# Side-chain swaps in a minibinder for DnaJ homolog subfamily C member 18

The target is DnaJ homolog subfamily C member 18 from Entelegynae, possibly a single domain of it.

Target sequence: MPPHNDSPGSSQFRKRKPTEESTSTSDDVNTESASAYTEEQLKAVEQIRKCKDYYEILGVAKDAGESELRKQYKKLALQFHPDKNKSPGAVEAFKGITIFVFKVFK

Starting binder sequence: NNELNLSEKEEKILKALPFYIFSQENAKDIKKEMGEGSLRRYKRMIREILKEILSPEEIKEVIKLYREYRKLLNQ

Structure prediction before any mutation:
């Protein structure tokens, strides 16, 4: 247990191991608490940043009511909150969705 | 900018107020789902977005109107 193992006691407190899928674990060697984001999270961010049709991103029709827009925005805001999605560009994706909803709310 | 901006300023503020109201309602969900730290970061991001769109004085007016809106809801 080297002393450097006393990093912050937040989410990956105790172990260090990255790569096994089955159940390697945390104290030892190969796998530690892993990367800050998955490939799927990064891909979702990149799709939002490239997409020009925010109705498709929100999963709503262009004539959707305010209630449906709020429901879908809440879902995406939680999904792309930087504490859940730490991939590069997540803050920009969050801002883009938010600004779009701002424009639609008129 | 001294003469023309009453209408333009008011338009910006009226456009921003519904968004601010919505962001405050969503903040409750962020706190519930993700806790106080995530709430604080969310509020900071909303403030940064507002600063990109509004001057500091306009932001003060939006917050003032929001407080009045809340008082009316409580009547």
């Amino acid at each position: 247990m080297p002393p450097h193992n006393d990093s912050p006691g937040s989410s990956q407190f105790r172990k260090r191991k990255p790569t096994e899928e089955s159940t390697s674990t945390s104290d030892d060697v190969n796998t530690e608490s892993a990367s800050a984001y998955t490939e799927e999270q990064l891909k979702a961010v990149e799709q939002i940043r490239k997409c020009k049709d925010y109705y498709e991103i929100l999963g709503v029709a262009k004539d959707a009511g305010e209630s449906e827009l709020r429901k879908q925005y809440k879902k995406l805001a939680l999904q792309f909150h930087p504490d859940k999605n730490k991939s590069p560009g997540a803050v920009e994706a969050f801002k883009g969705i938010t600004i779009f909803v701002f424009k639609v709310f008129k | 900018n001294n003469e023309l901006n009453l209408s333009e300023k008011e338009e910006k503020i009226l456009k921003a107020l519904p968004f601010y109201i919505f962001s405050q309602e969503n903040a409750k969900d962020i706190k519930k789902e993700m806790g106080e730290g995530s709430l604080r970061r969310y509020k900071r991001m909303i403030r940064e977005i507002l600063k990109e769109i509004l001057s500091p004085e306009e932001i003060k007016e939006v917050i003032k109107l929001y407080r009045e809106y809340r008082k009316l809801l409580n009547q």

All structures and binding outcomes here are computed predictions, with no experiment behind them.

## Round 1: N26V

The swap puts valine in place of N26 in the binder's first helix. The starting binder cannot be placed reliably on the target, so the asparagine has no known partners.

The N26V variant's predicted affinity rises far above that of the start. V26 rests against the target's Y73 and K74, probably because a small nonpolar group suits the tyrosine ring and the lysine's hydrocarbon stem. This variant becomes the parent sequence, the design on which further swaps are made.

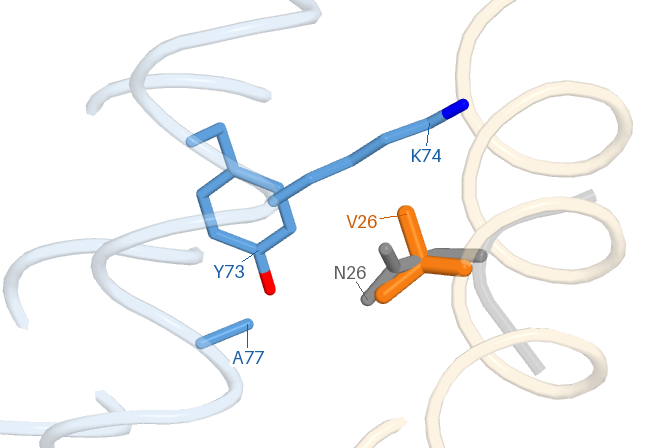
N26V near target Y73, K74 and A77, with the old side chain gray, the new one orange and target residues blue. These views use one predicted model apiece and draw its polar contacts as dashes; the description keeps to bonds found in a majority of the models.

## Round 2: P18N and K71A

Binder P18, in the first helix, lies against target F105. Binder K71, in the third, makes no lasting contact.

The pair is a predicted improvement on the parent sequence, and both swaps are kept. N18 still meets F105 and adds hydrogen bonds to target E66 and R70, while A71 stays off the interface. Binder I30, I49 and I53 pick up target L78, F94 and I99, respectively. Removing proline may regularize the helix, though neither swap is tested alone.

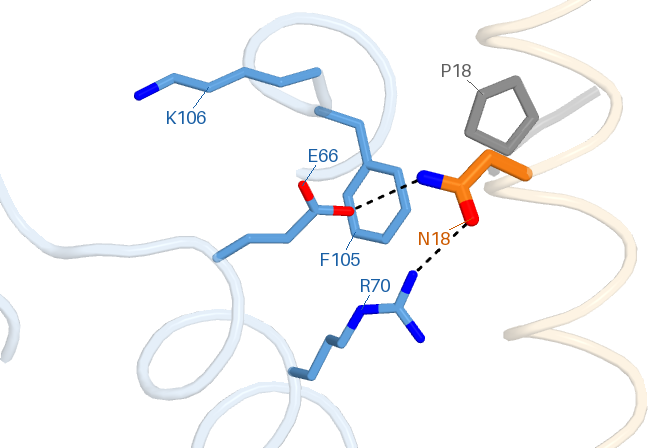
P18N with target E66, R70, F105 and K106.

## Round 3: N18H, F22W and Y42F

Binder N18 bonds to target E66 and R70, and F22 lies across target R70, Y73, K74 and F105. Y42, in the binder's second helix, touches target F94.

Binding is predicted to weaken, so the parent sequence stands. H18 trades the R70 bond for one to the backbone of target K106. W22 reaches target E66 and V101 but leaves K74, and F42 stays with F94. The larger rings at 18 and 22 may shift the helix, but no single swap can be blamed.

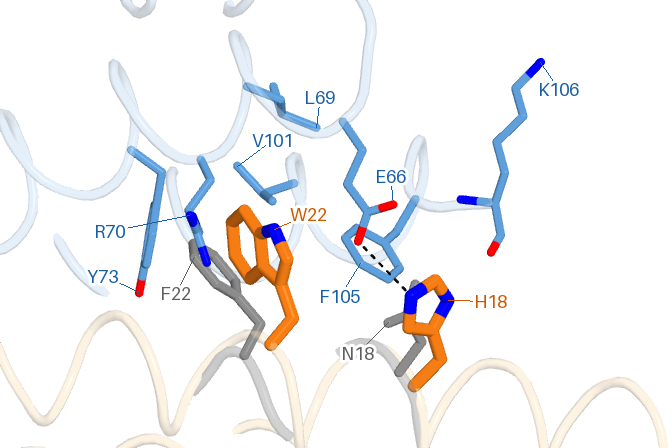
F22W and N18H with target E66, R70, Y73, V101 and F105.

## Round 4: N18I, Y42R and E52D

Binder N18 has its bonds to target E66 and R70, and Y42 meets target F94. E52, in the binder's second helix, only grazes target K95 and I99.

The predicted outcome is a large loss, and the swaps are dropped. The binder no longer docks convincingly, so there are no new contacts to read. Isoleucine cannot make asparagine's hydrogen bonds, and arginine brings a charge to a spot beside F94. Either could contribute, as could the shorter acid at 52.

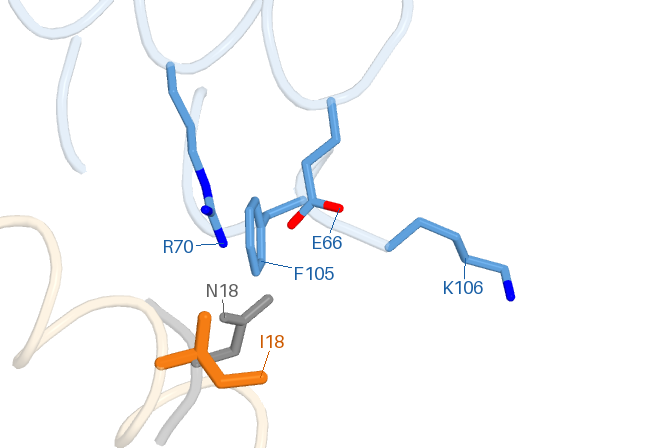
N18I with target E66, R70, F105 and K106.

## Round 5: F19L

In the binder's first helix, F19 nestles among target T98, F102 and F105.

With this swap, the binder is expected to hold the target much less strongly, so F19 stays. L19 reaches only F102. Leucine is also hydrophobic, but it probably lacks the length and flat face needed to span this patch.

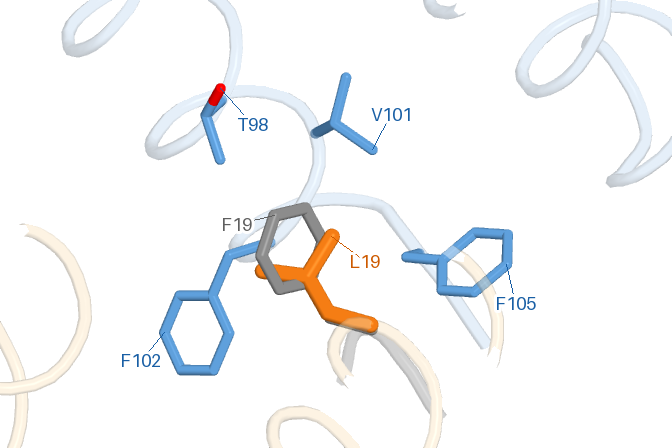
F19L with target T98, V101, F102 and F105, the old binder laid onto the new pose.

## Round 6: K9T

K9 sits early in the binder's first helix and has no persistent partner on the target.

Predicted binding is essentially unchanged, and the parent sequence keeps K9. T9 makes no lasting contact either, which suggests that this position lies outside the interface.

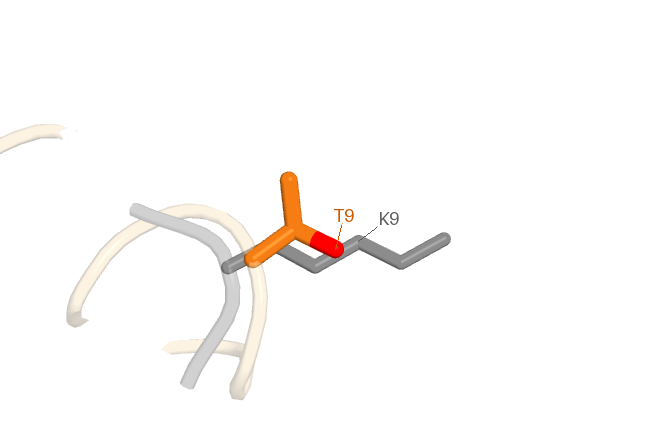
K9T, with no target residue close enough to draw.

## Round 7: K12F

Binder K12, about a turn farther along, also stays clear of the target.

The K12F variant's affinity probably stays level with the parent's, and the swap is not kept. F12 does reach target F102, as does binder K15. A ring at the rim of the interface may bury too little surface to matter, so an added contact need not mean a better design.

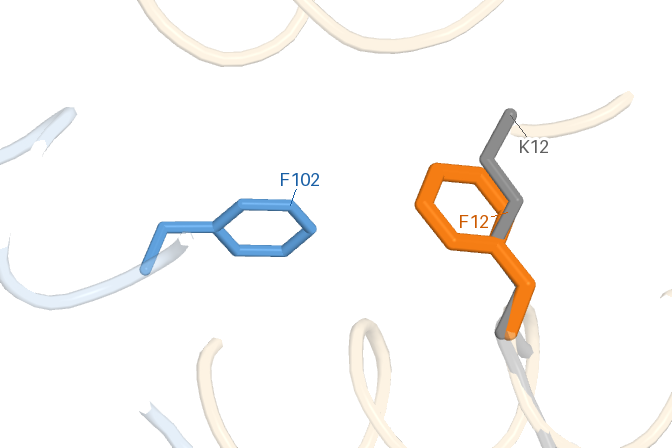
K12F with target F102.

## Round 8: V26Q

In the current parent sequence, binder V26 leans on target Y73.

V26Q is a large predicted regression, so valine remains. Q26 leaves Y73, lying along target K74 and hydrogen-bonding to its backbone. Asparagine also fared poorly here, which suggests that the site favors a compact nonpolar group over an amide, even one that finds a partner.

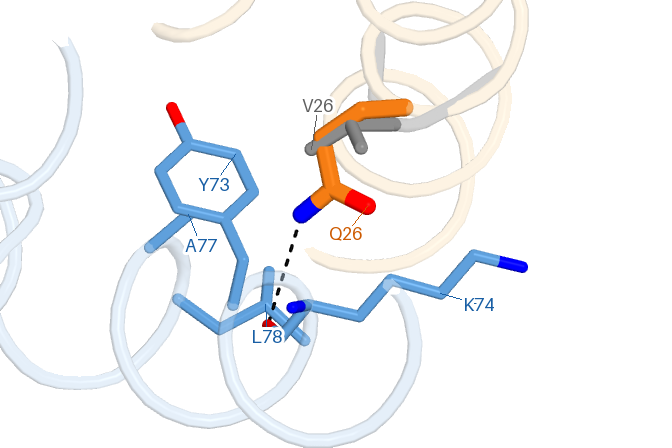
V26Q with target Y73, K74, A77 and L78.

## Round 9: K12F and K64R

Neither binder K12, in the first helix, nor binder K64, in the third, engages the target consistently.

The computed binding is about the same as the parent's, and neither swap is carried forward. F12 again meets target F102, while R64 finds no partner. The result matches K12F alone, so exchanging one positive side chain for another at 64 appears neutral.

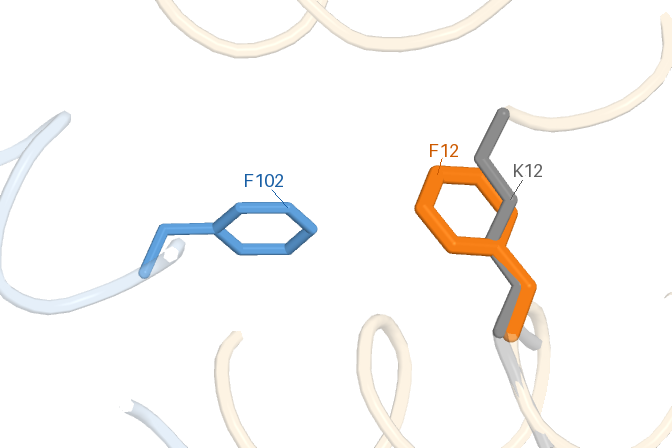
K12F with target F102.

## Round 10: E48P

E48, within the binder's second helix, forms a salt bridge with target K95.

The predicted effect on target engagement is a large loss, and E48 is retained. P48 makes no lasting contact, and binder R41 and I53 come away from target H81 and I99, respectively. Proline lacks the backbone NH that a helix needs, so distortion may matter more than the missing charge. In round 9, the same salt bridge disappears at no clear cost.

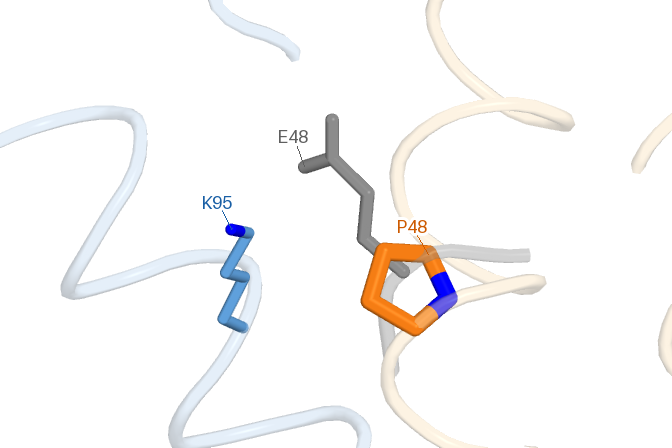
E48P with target K95.

## Round 11: M34H

Binder M34, at the end of the first helix, touches target L78 and the loop residues H81, D83 and K84.

With histidine here, the binder is modelled to bind far less strongly, and the swap is discarded. H34 stays against H81 and K84 and hydrogen-bonds to the backbone of L78, but both it and binder I30 lose their packing with L78. A rigid, polar ring is probably a poor substitute for an aliphatic chain here.

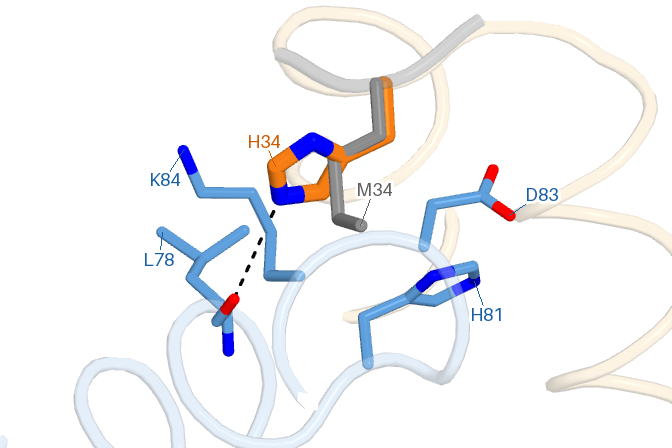
M34H with target L78, H81, D83 and K84.

## Round 12: F22L, M34L and I53L

Binder F22 covers target R70, Y73, K74 and F105, and M34 meets target L78, H81, D83 and K84. I53, at the end of the binder's second helix, touches target I99 and F102.

Predicted binding improves, and the triple variant becomes the parent sequence. The leucines keep all those partners except D83. Binder F19 gains target Y73 and V101 while leaving F105, and binder E25 forms a salt bridge with target K74. Binder N18 loses its hydrogen bonds. The leucines may let the helices settle more snugly, though the credit cannot be divided among them.

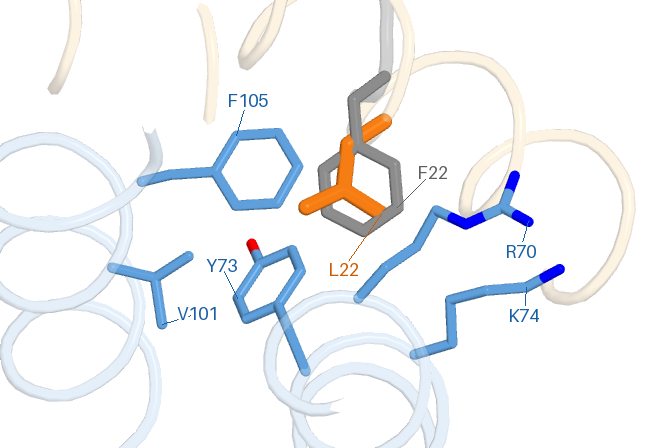
F22L with target R70, Y73, K74, V101 and F105.

## Round 13: F19L, L22Q and E52D

Binder F19 now touches target Y73, T98, V101 and F102, and L22 touches target R70, Y73, K74 and F105. Binder E52 has a salt bridge to target K95.

This variant's predicted affinity sinks far below the parent's, and it is set aside. L19 loses Y73 and V101, Q22 loses Y73 and K74, and the shorter D52 no longer reaches K95. Binder E25 also loses its bridges to R70 and K74. Given round 5, F19L could explain much of the drop, leaving the cost of the other swaps uncertain.

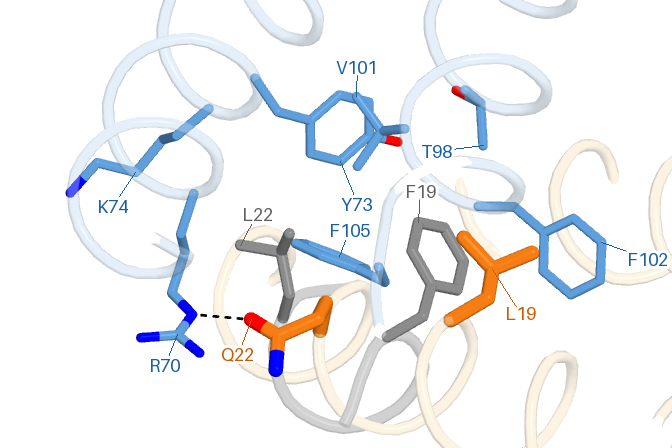
F19L and L22Q with target R70, Y73, K74, T98, V101, F102 and F105.

## Round 14: N18V

In this parent sequence, binder N18 simply rests against target F105.

N18V is a predicted step backward, so asparagine stays. V18 still touches F105, but binder F19 loses target V101 and binder L50 loses target F102. The local contacts do not explain the result, since N18 has no hydrogen bonds to the target left to lose. Valine's branching near the backbone may disturb the helix, as isoleucine's might in round 4.

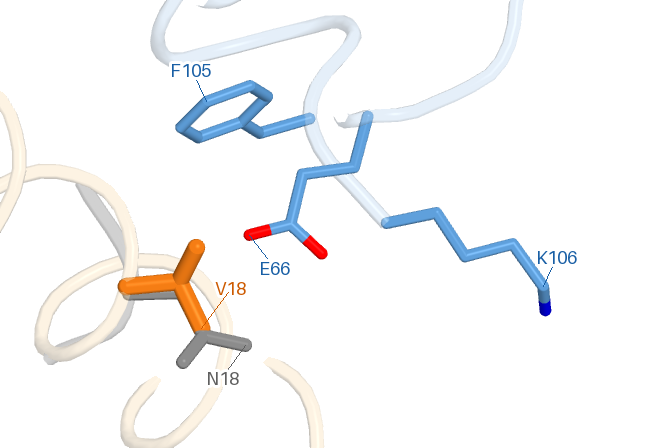
N18V with target E66, F105 and K106.

## Round 15: S38Q

S38 sits at the start of the binder's second helix. It tucks against target D83 and hydrogen-bonds to it, while its backbone bonds to target H81.

The prediction is for much weaker binding, and the swap is rejected. Q38 keeps the backbone bond and touches both residues, but the hydrogen bond to D83 is gone, as is binder R41's salt bridge to D83. Serine's short hydroxyl seems to fit a spacing that glutamine overshoots.

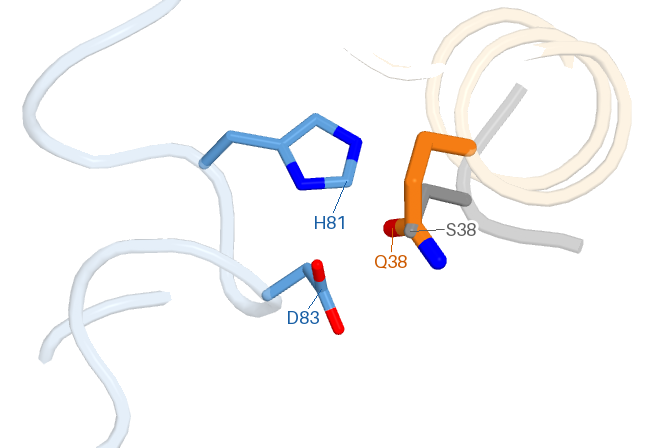
S38Q with target H81 and D83.

## Round 16: F19L, S38V and Y42W

Binder F19 spans target Y73, T98, V101 and F102. Binder S38 bonds to target H81 and D83, and Y42 lies against target H81 and F94.

The computed outcome is a large loss, leaving the parent sequence in place. L19 gives up Y73 and V101 while gaining target F105, and V38 touches D83 without either hydrogen bond. W42 extends to target Y73 and A77. Any benefit from tryptophan is probably masked by the changes at 19 and 38, both sensitive in earlier rounds.

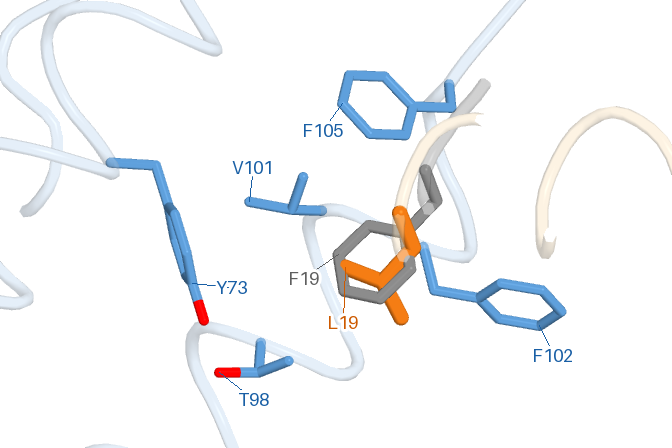
F19L with target Y73, T98, V101, F102 and F105.

## Round 17: L22M

Binder L22 sits against target R70, Y73, K74 and F105.

With methionine here, the binder is expected to bind about as strongly, and the parent sequence keeps leucine. M22 retains R70, Y73 and F105, although both it and binder E25 lose K74. The position appears to tolerate another nonpolar chain of similar size.

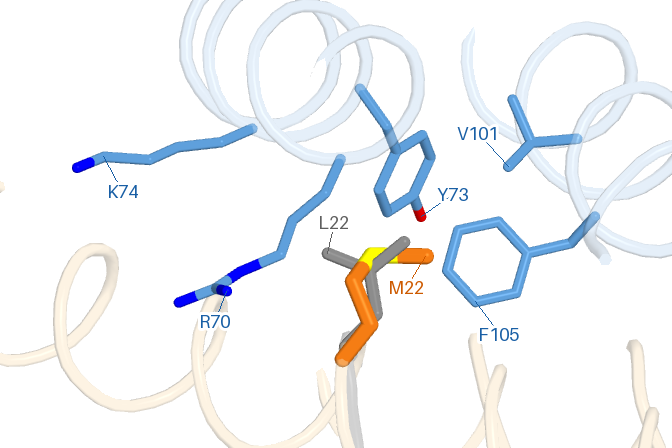
L22M with target R70, Y73, K74, V101 and F105.

## Round 18: V26Y, M45F and L53Q

Binder V26 fits against target Y73, K74 and A77. In the binder's second helix, M45 touches target P82 and F94, and L53 touches target I99 and F102.

Predicted binding is badly impaired, and none of the swaps is kept. Y26 leaves A77 and bonds to the backbone of target R70. F45 moves from P82 toward target K95 and T98, and Q53 loses I99. Binder F19 and L22 also lose contacts. Added bulk may pry the first helix away while glutamine weakens a hydrophobic patch, but these effects are not separated.

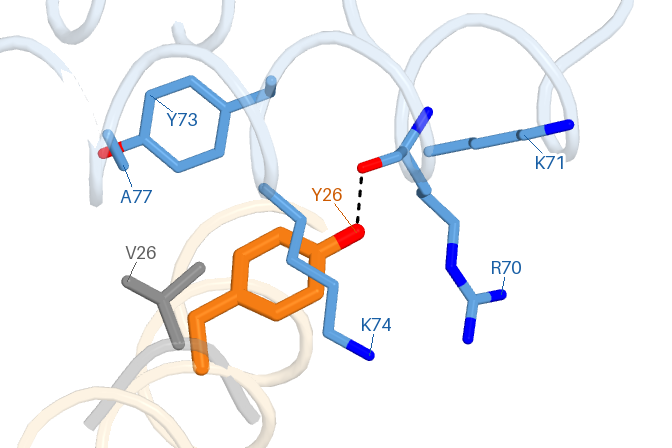
V26Y with target R70, K71, Y73, K74 and A77.

## The best design

The best design comes from round 12 and carries P18N, F22L, N26V, M34L, I53L and K71A. It has a confidently modelled interface and is predicted to bind far better than the start.

Final binder sequence: NNELNLSEKEEKILKALNFYILSQEVAKDIKKELGEGSLRRYKRMIREILKELLSPEEIKEVIKLYREYRALLNQ

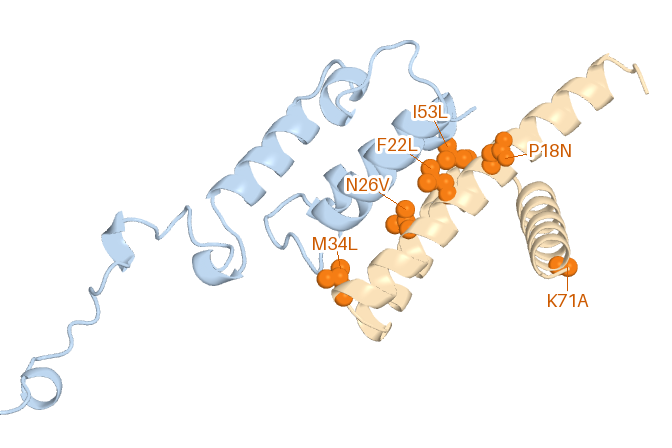
The whole final complex, with the target pale blue, the binder pale orange and side chains that differ from the start as orange spheres.

## What the predictions favor for this target

The predictions favor a largely hydrophobic face built from the binder's first two helices. On the first, position 19 wants a ring like phenylalanine's to span target Y73, T98, V101 and F102. Position 26 wants a small nonpolar group, valine, against target Y73, K74 and A77. Leucine or methionine suits 22, and aliphatic chains at 30 and 34 cover target L78 and H81. Asparagine is the best-supported choice at 18.

On the second helix, binder Y42, M45, I46 and I49 surround target F94, while L50, L53 and the adjoining L54 gather at target F102, though none of these is tested alone. Polar contacts border this face. Position 38 favors a short hydroxyl that can bond to target D83, and binder E25, R41 and E52 form salt bridges with target R70 and K74, D83, and K95, respectively.

The predictions argue against shrinking F19, placing polar side chains at 26 or 34, lengthening S38, using valine at 18, or putting proline inside the second helix. The swaps tried at binder positions 9, 12 and 64 make little predicted difference.